# Designing a minibinder for a Capnocytophaga methyltransferase

The target, methyltransferase type 11 from Capnocytophaga: MNQEEKFEELAKQLKNPFGEKGLQVAEMMSDTNTAMTLNTVDLLNLRPDDLLLELGHGNCQHLKNIFERETDIKYHGLEVSDLMHIEAKRINQEYIKLGKAFFHKYGGGVLPFAKESFEKIFSVNTIYFWNDTPGMFDELFRVLRRFGILNVTFAEKIFMTTLPFSRFGFTLYDQEEVIEFALKSGFKHLKTQIHTESIQSKSGDIVNRKYLITSFLKPE

The starting 67-residue minibinder: MLSEEVFEFLRDEGFVEDEEQAEKLFLYLAAFFGKEAAERLLEKYAKDPGANEVFEEFLEMFRDQFR

This is the structural model for those sequences.
């Protein structure tokens, strides 16, 4: 398999993890995404009795850290991957038994929830794989309660194009495009929190890794 | 940053030839995973190289860029 084919296969695993390699990708992405996920959750300002929805949770190894922030919530996880659904349930059996966590599969389009079901919704690094992004924002608006908060976390197009696998099956956005989609669905933009990490070698080479947490309100 | 132990392991395994190349490998991984996750993944790999075939493929892809 040449290098181009390896990047394409990796991109497929990032979109929809499957098989033995899917478990390995999920573990690596859990390591990568934990800080992003917890920063995204912190910006939701979870309150007791909140119903929380996460789209694209991977193996959901981070759920214990969410409950550490607020123990009196109920968590709903939604995933397209059969493998991730199974792994998330295995890892989080304790919370399922306590009636605090619920996991769902879906096809990637219509959300399997009634209108106004959740106080808080978030997603980390999944927007690249939404087949109908305007439609997904409409669905997120529908299932979010009035005055609820939606956080969408992603890396912008300018950074993502430096990653070789982003050519395969990713749709890339800048901040303004994401905000415009949310506004068209009826959301109000509250803020964007910018996270930048600069990594410098001893020789002076620099990598700037940036991601955005875009935060939206469903108004009255 | 790479620890001396992880650097020596990567050199002995043939992924990098010297510290300069090891620094480039680290920046490559950090762009992908972030600094802290890249450090954790490298430490895990050095302790148990056979456990994650996908991560090894990342290291191989880097090495092949410098041939």
């Amino acid at each position: 398999m040449n290098q181009e084919e390896k990047f394409e296969e990796l991109a497929k695993q990032l979109k929809n993890p499957f098989g033995e390699k899917g478990l390995q990708v999920a573990e690596m992405m859990s390591d990568t995404n934990t800080a992003m996920t917890l920063n995204t959750v912190d910006l939701l300002n979870l309150r007791p009795d909140d119903l929380l929805l996460e789209l694209g949770h991977g193996n959901c190894q981070h759920l214990k850290n969410i409950f550490e922030r607020e123990t009196d919530i109920k968590y709903h996880g939604l995933e397209v991957s059969d493998l991730m659904h199974i792994e998330a349930k295995r890892i989080n059996q304790e919370y399922i038994k306590l009636g605090k966590a619920f996991f769902h599969k879906y096809g990637g389009g219509v959300l399997p929830f009634a209108k106004e079901s959740f106080e808080k919704i978030f997603s980390v690094n999944t927007i690249y794989f939404w087949n109908d992004t305007p439609g997904m924002f409409d669905e997120l608006f529908r299932v979010l309660r009035r005055f609820g908060i939606l956080n969408v976390t992603f890396a912008e197009k300018i950074f993502m194009t430096t990653l070789p696998f982003s050519r395969f099956g990713f749709t890339l956005y800048d901040q303004e495009e994401v905000i415009e989609f949310a506004l068209k669905s009826g959301f109000k933009h509250l803020k964007t929190q910018i996270h930048t990490e600069s990594i410098q070698s001893k020789s002076g080479d620099i990598v700037n890794r940036k991601y955005l947490i875009t935060s939206f309100l469903k108004p009255e | 940053m790479l620890s001396e132990e992880v650097f020596e392991f990567l050199r002995d395994e043939g992924f990098v030839e010297d510290e300069e190349q090891a620094e480039k490998l680290f920046l490559y991984l950090a762009a992908f995973f972030g600094k802290e996750a890249a450090e954790r993944l490298l430490e895990k790999y050095a302790k148990d190289p056979g456990a994650n075939e996908v991560f090894e493929e990342f290291l191989e892809m880097f090495r092949d860029q410098f041939r």

Binder helix 2 lies against the target's strands around I199 and V207. Helices 3 and 4 meet a helical target surface that includes L10, M28 and D31. All structures and binding effects here are model predictions, not experimental findings.

Each mutant is built on the reference, the best design so far, and its replacements are carried forward only if it does better.

## A37Y

Does A37Y outperform the reference at binding? No, they are predicted to perform alike. In helix 3, alanine rests against target D31. Tyrosine adds a hydrogen bond there and reaches target M28, but binder R40 loses its bond to that aspartate's backbone, perhaps cancelling the gain.

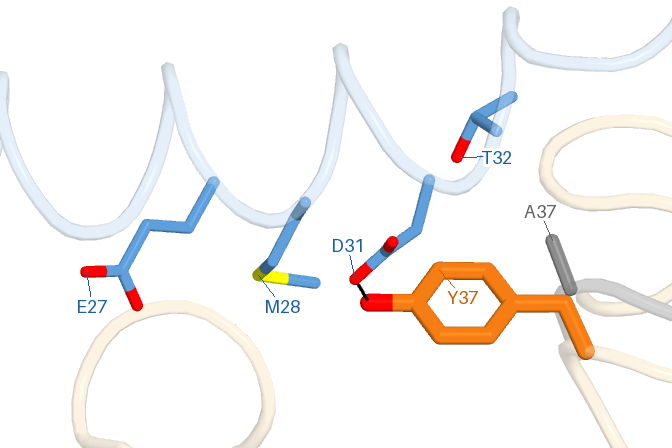
A37Y near target M28 and D31, with the old side chain gray, the new one orange and target residues blue. Each close-up shows one of several predicted models, with close polar atoms joined by dashes; a bond that most other predictions lack is treated as absent in the text.

## A30Q/F33N

Does A30Q/F33N compromise binding? Yes, predicted binding is severely compromised. Both sit in helix 2. Glutamine keeps alanine's contact with target I199, while asparagine trades phenylalanine's packing against target M28 for a hydrogen bond to target T32. Binder V54 also leaves M28. Lost hydrophobic cover is a plausible cause, though either replacement could be responsible.

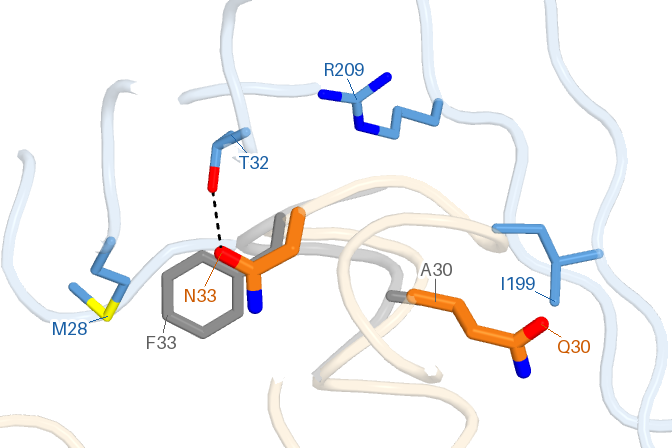
A30Q/F33N with target M28, T32 and I199.

## F26L

Is the F26L mutant a better binder than the reference? No, they are predicted to be on par. Leucine gives up the ring's contact with target I199, while helix 2 neighbours gain contacts with target F7, Q200 and R209. The ring appears dispensable.

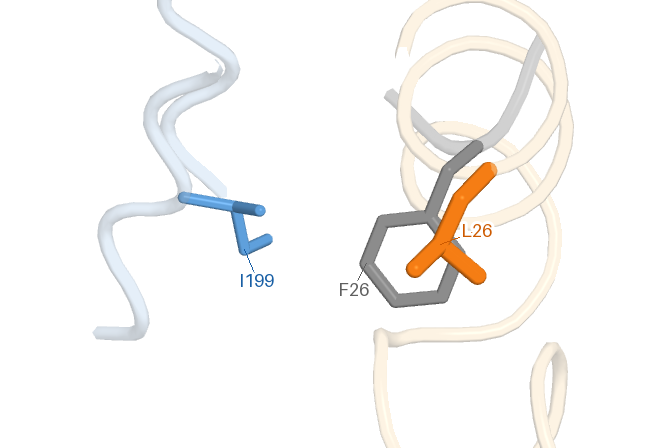
F26L beside target I199.

## A31Q

What is the expected effect of A31Q? It is expected to enhance binding, and this mutant becomes the reference. In helix 2, alanine only grazes the target. Glutamine packs against target L163 and hydrogen-bonds to the backbone of target T162, while its own backbone bonds to target R209. The longer, polar side chain probably fills unused space.

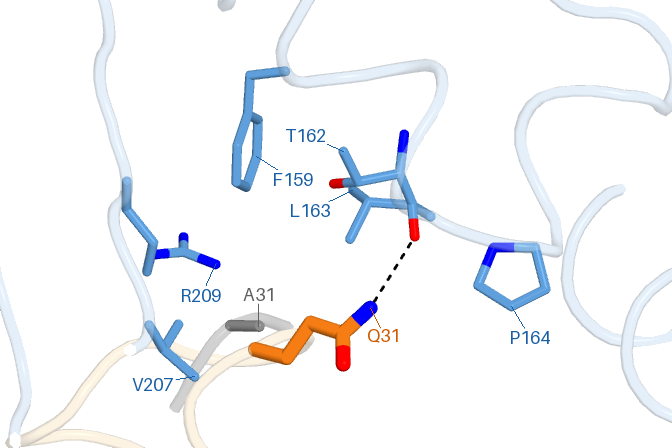
A31Q among target F159, T162, L163 and R209.

## K35P/E57Q

Does K35P/E57Q strengthen the hold on the target? No, predicted binding stays roughly where it was. In helix 3, proline touches target E197 and I199 but lacks the backbone NH with which lysine could bond to E197. In helix 4, glutamine drops glutamate's salt bridge to target K21. New contacts elsewhere may compensate.

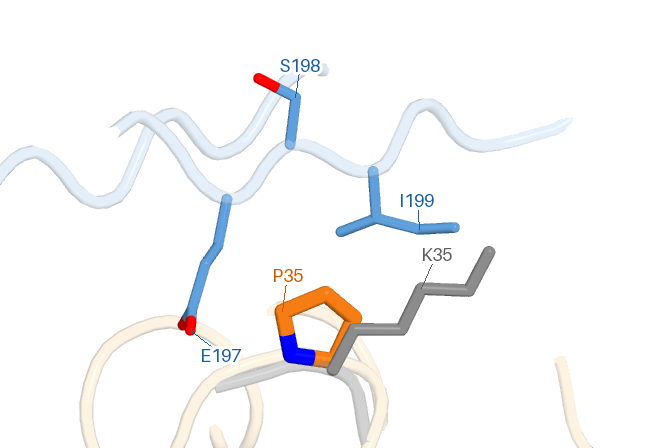
K35P beside target E197 and I199.

## F58L

F58L: keep or toss? Predicted binding is unaffected, so the reference stays. In helix 4, phenylalanine packs against target L10 and M28, whereas leucine only brushes target F7 and L10. The contacts do not explain why this costs so little.

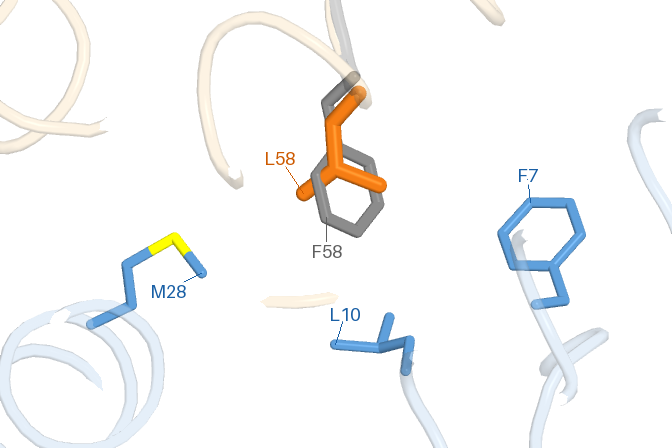
F58L with target F7, L10 and M28.

## Q65G

Does Q65G outperform the reference? No, the two perform alike in the prediction. Near the end of helix 4, both residues merely skim target Q3, so there seems little to lose.

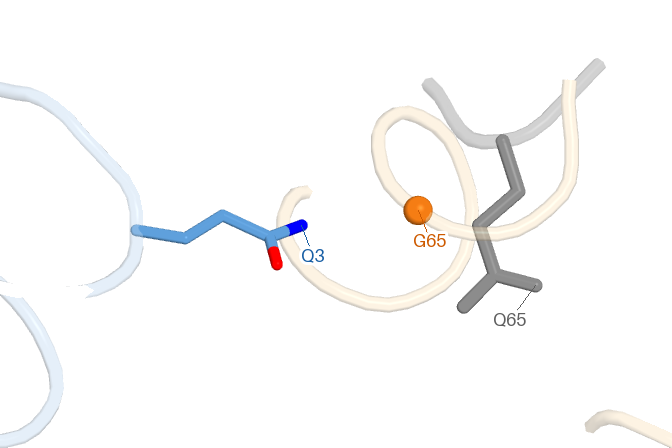
Q65G near target Q3.

## E36K/F55Y

Does E36K/F55Y compromise binding? Yes, modelled binding suffers. In helix 3, lysine loses glutamate's faint contact with target E197. In helix 4, tyrosine still meets target M28, but binder L41 no longer does, and binder Q31 and F33 also lose contacts. The added hydroxyl may disturb nearby packing, though the charge reversal could contribute.

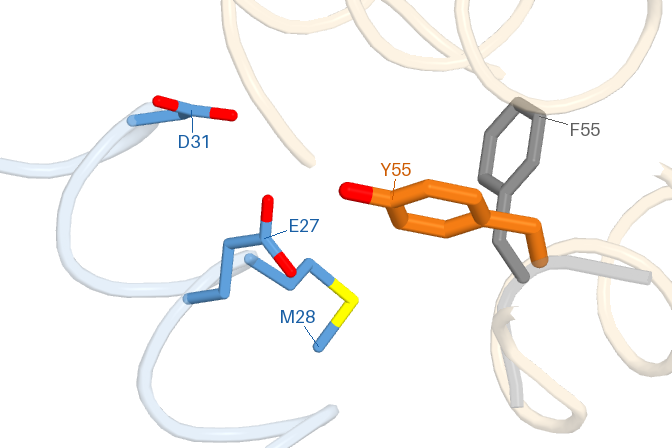
F55Y with target E27, M28 and D31.

## A30E/K35D

Is the A30E/K35D mutant the better binder? No, it is predicted to be far poorer. In the reference, A30 lies near target I199, and K35 touches target I199 and E197. The mutant cannot be placed reliably on the target, so its contacts are unknown. Acids may be unwelcome beside a hydrophobic residue and another acid.

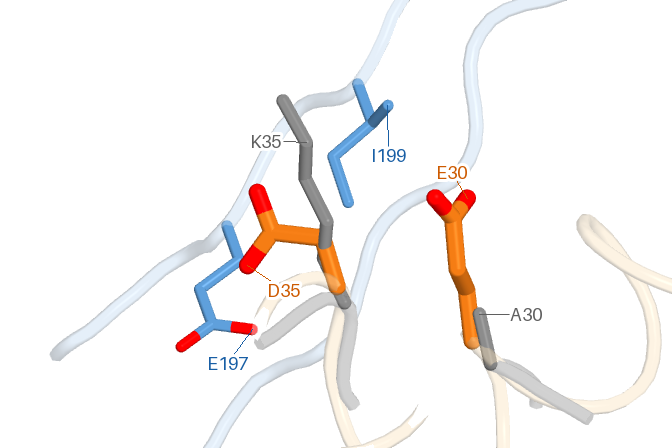
A30E/K35D with target E197 and I199.

## E36Q

What effect should E36Q have? It is expected to have essentially none. Glutamate hardly reaches target E197, and glutamine makes no lasting contact, suggesting that the negative charge at this helix 3 position is unnecessary.

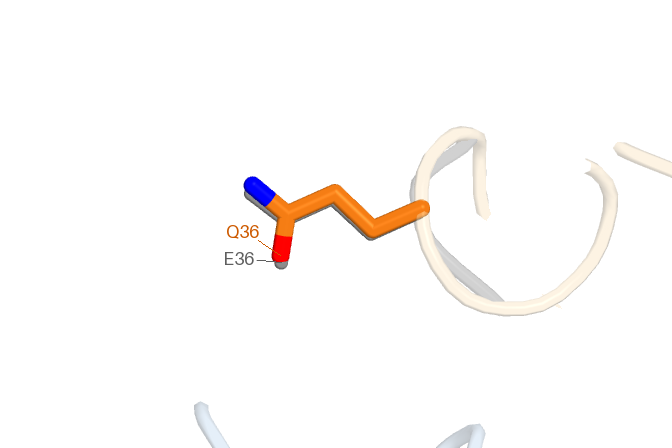
E36Q, with no target residue close enough to show.

## E19K/L41T

Does E19K/L41T strengthen the hold? No, predicted binding gets weaker. Position 19, in helix 2, has no stable target contact with either charge. In helix 3, leucine packs against target M28, while the shorter threonine only grazes target D31. That lost packing is the likelier cause, though neither replacement is tested alone.

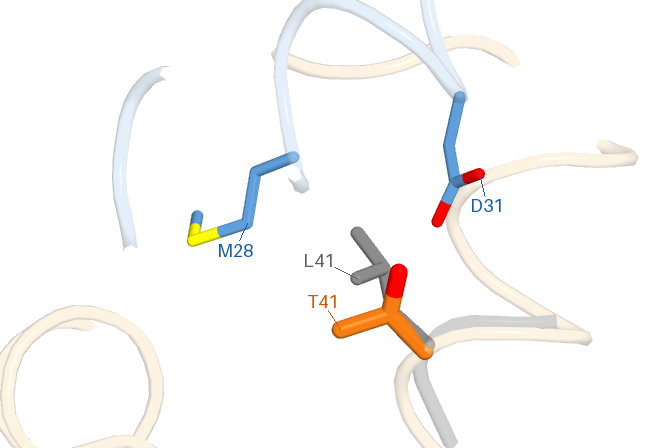
L41T near target M28 and D31.

## L41Q/E57M

L41Q/E57M: keep or toss? Keep; predicted binding improves, making this the reference, with A31Q retained. Glutamine preserves leucine's packing against target M28 and adds hydrogen bonds to target E27 and D31. Methionine exchanges the salt bridge to target K21 for packing against target K6, E9 and L10. Both look well matched, but their shares of the gain cannot be separated. Elsewhere, binder Q31 leaves target T162 and meets target F159, and binder E23 gains bonds to target S203.

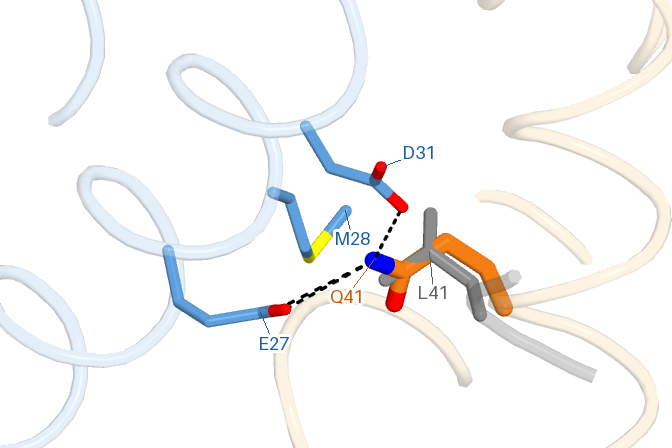
L41Q with target E27, M28 and D31.

## E60I

Does E60I outperform the reference? No, their predicted binding is alike. Isoleucine removes a helix 4 salt bridge to target K6, while binder F33 and A37 gain contacts with target T32. The bridge may be worth little, as is common for exposed charge pairs.

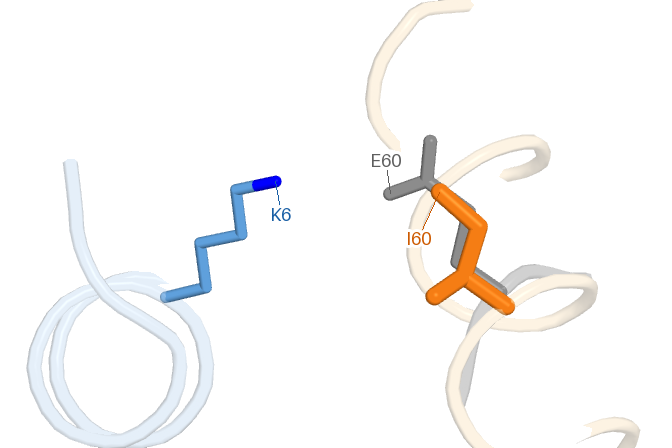
E60I near target K6.

## E23D

Does E23D compromise binding? No, predicted binding is intact. The shorter acid in helix 2 loses contact with target K202 but still touches target S201 and hydrogen-bonds to the side chain and backbone of target S203. Either acid seems to suit this loop.

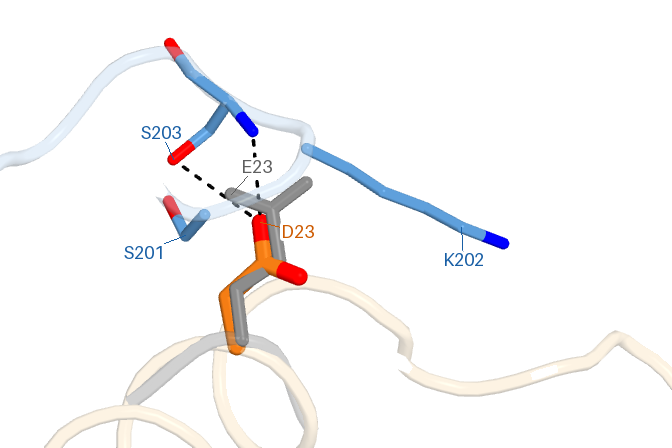
E23D with target S201, K202 and S203.

## Q31R/K44E

Is the Q31R/K44E mutant a better binder? No, it is predicted to be poorer. Arginine keeps glutamine's packing against target F159 and V207 but loses its current hydrogen bond, to the backbone of target N208. In helix 3, glutamate breaks lysine's salt bridge to target E27 and may be repelled. Binder E23 also lets go of target S203. Either replacement could account for the decline.

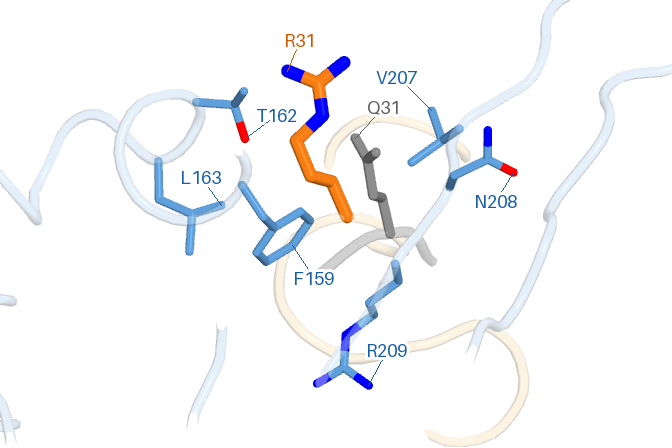
Q31R among target F159, V207, N208 and R209.

## E23D/A37V

What is the expected effect of E23D/A37V? Binding is expected to stay about the same. Aspartate again holds target S203, and valine rests against target D31 as alanine does. Binder F26 regains target I199 while binder Q41 loses its bond to target D31, apparently an even trade.

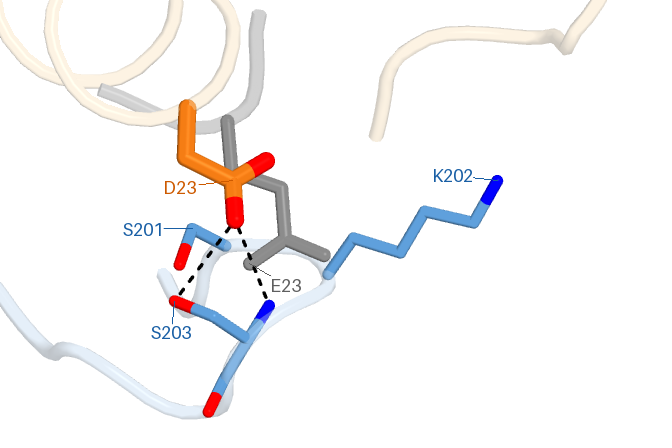
E23D beside target S201, K202 and S203.

## F33I/F55W

Does F33I/F55W strengthen the hold? No, predicted binding gets much weaker. Isoleucine keeps target T32 but loses phenylalanine's reach to target M28 and M29. Tryptophan still touches M28, yet binder F58 and M61 leave target F165. A smaller residue at 33 may leave a gap, or the larger ring at 55 may displace helix 4.

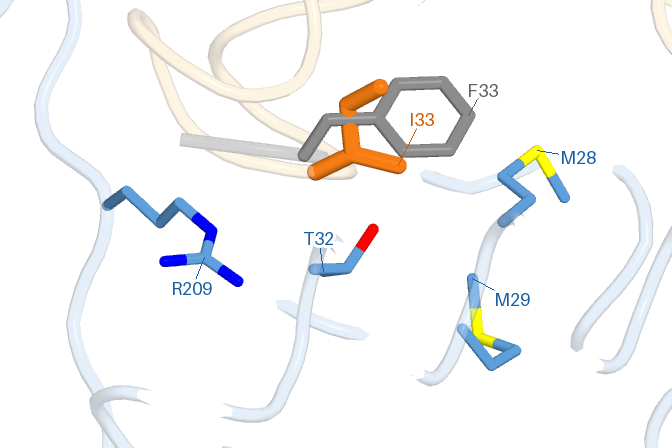
F33I with target M28, M29 and T32.

## What this target wants from a binder

The best design carries A31Q/L41Q/E57M. It has a confidently modelled interface and is predicted to bind far better than the start.

Its sequence: MLSEEVFEFLRDEGFVEDEEQAEKLFLYLAQFFGKEAAERQLEKYAKDPGANEVFEMFLEMFRDQFR

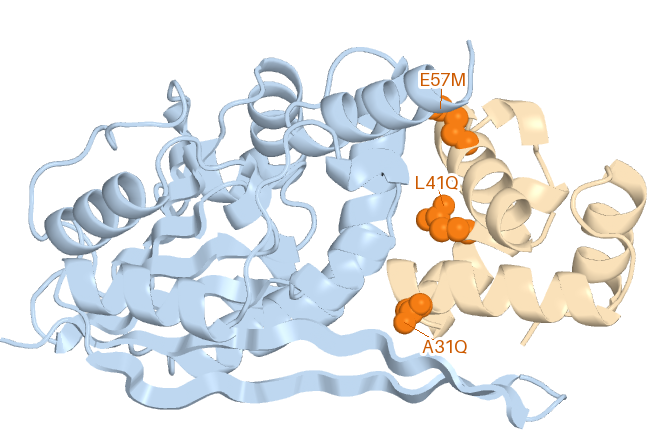
The final complex, with the target pale blue, the binder pale orange and the changed side chains as orange spheres.

The predictions favor hydrophobic cover of target M28 by binder F33, V54 and F55. Binder L27 packs along the target's strands, and binder F32 and M61 meet target F165, though these three and V54 are never varied.

Around this core, they favor glutamine at binder position 31, the only gain traced to a single replacement. They also favor glutamine at 41 paired with methionine at 57, the first bonding to target acids and the second packing near target L10. Either acid serves at 23, and binder positions 26, 37, 58, 60 and 65 tolerate the replacements tried.

The predictions argue against larger polar residues at binder position 30, acids at 35 or 44, arginine at 31, threonine at 41, and replacing phenylalanine at 33 or 55. Each of these warnings comes from double mutants, so blame for any single replacement remains an inference.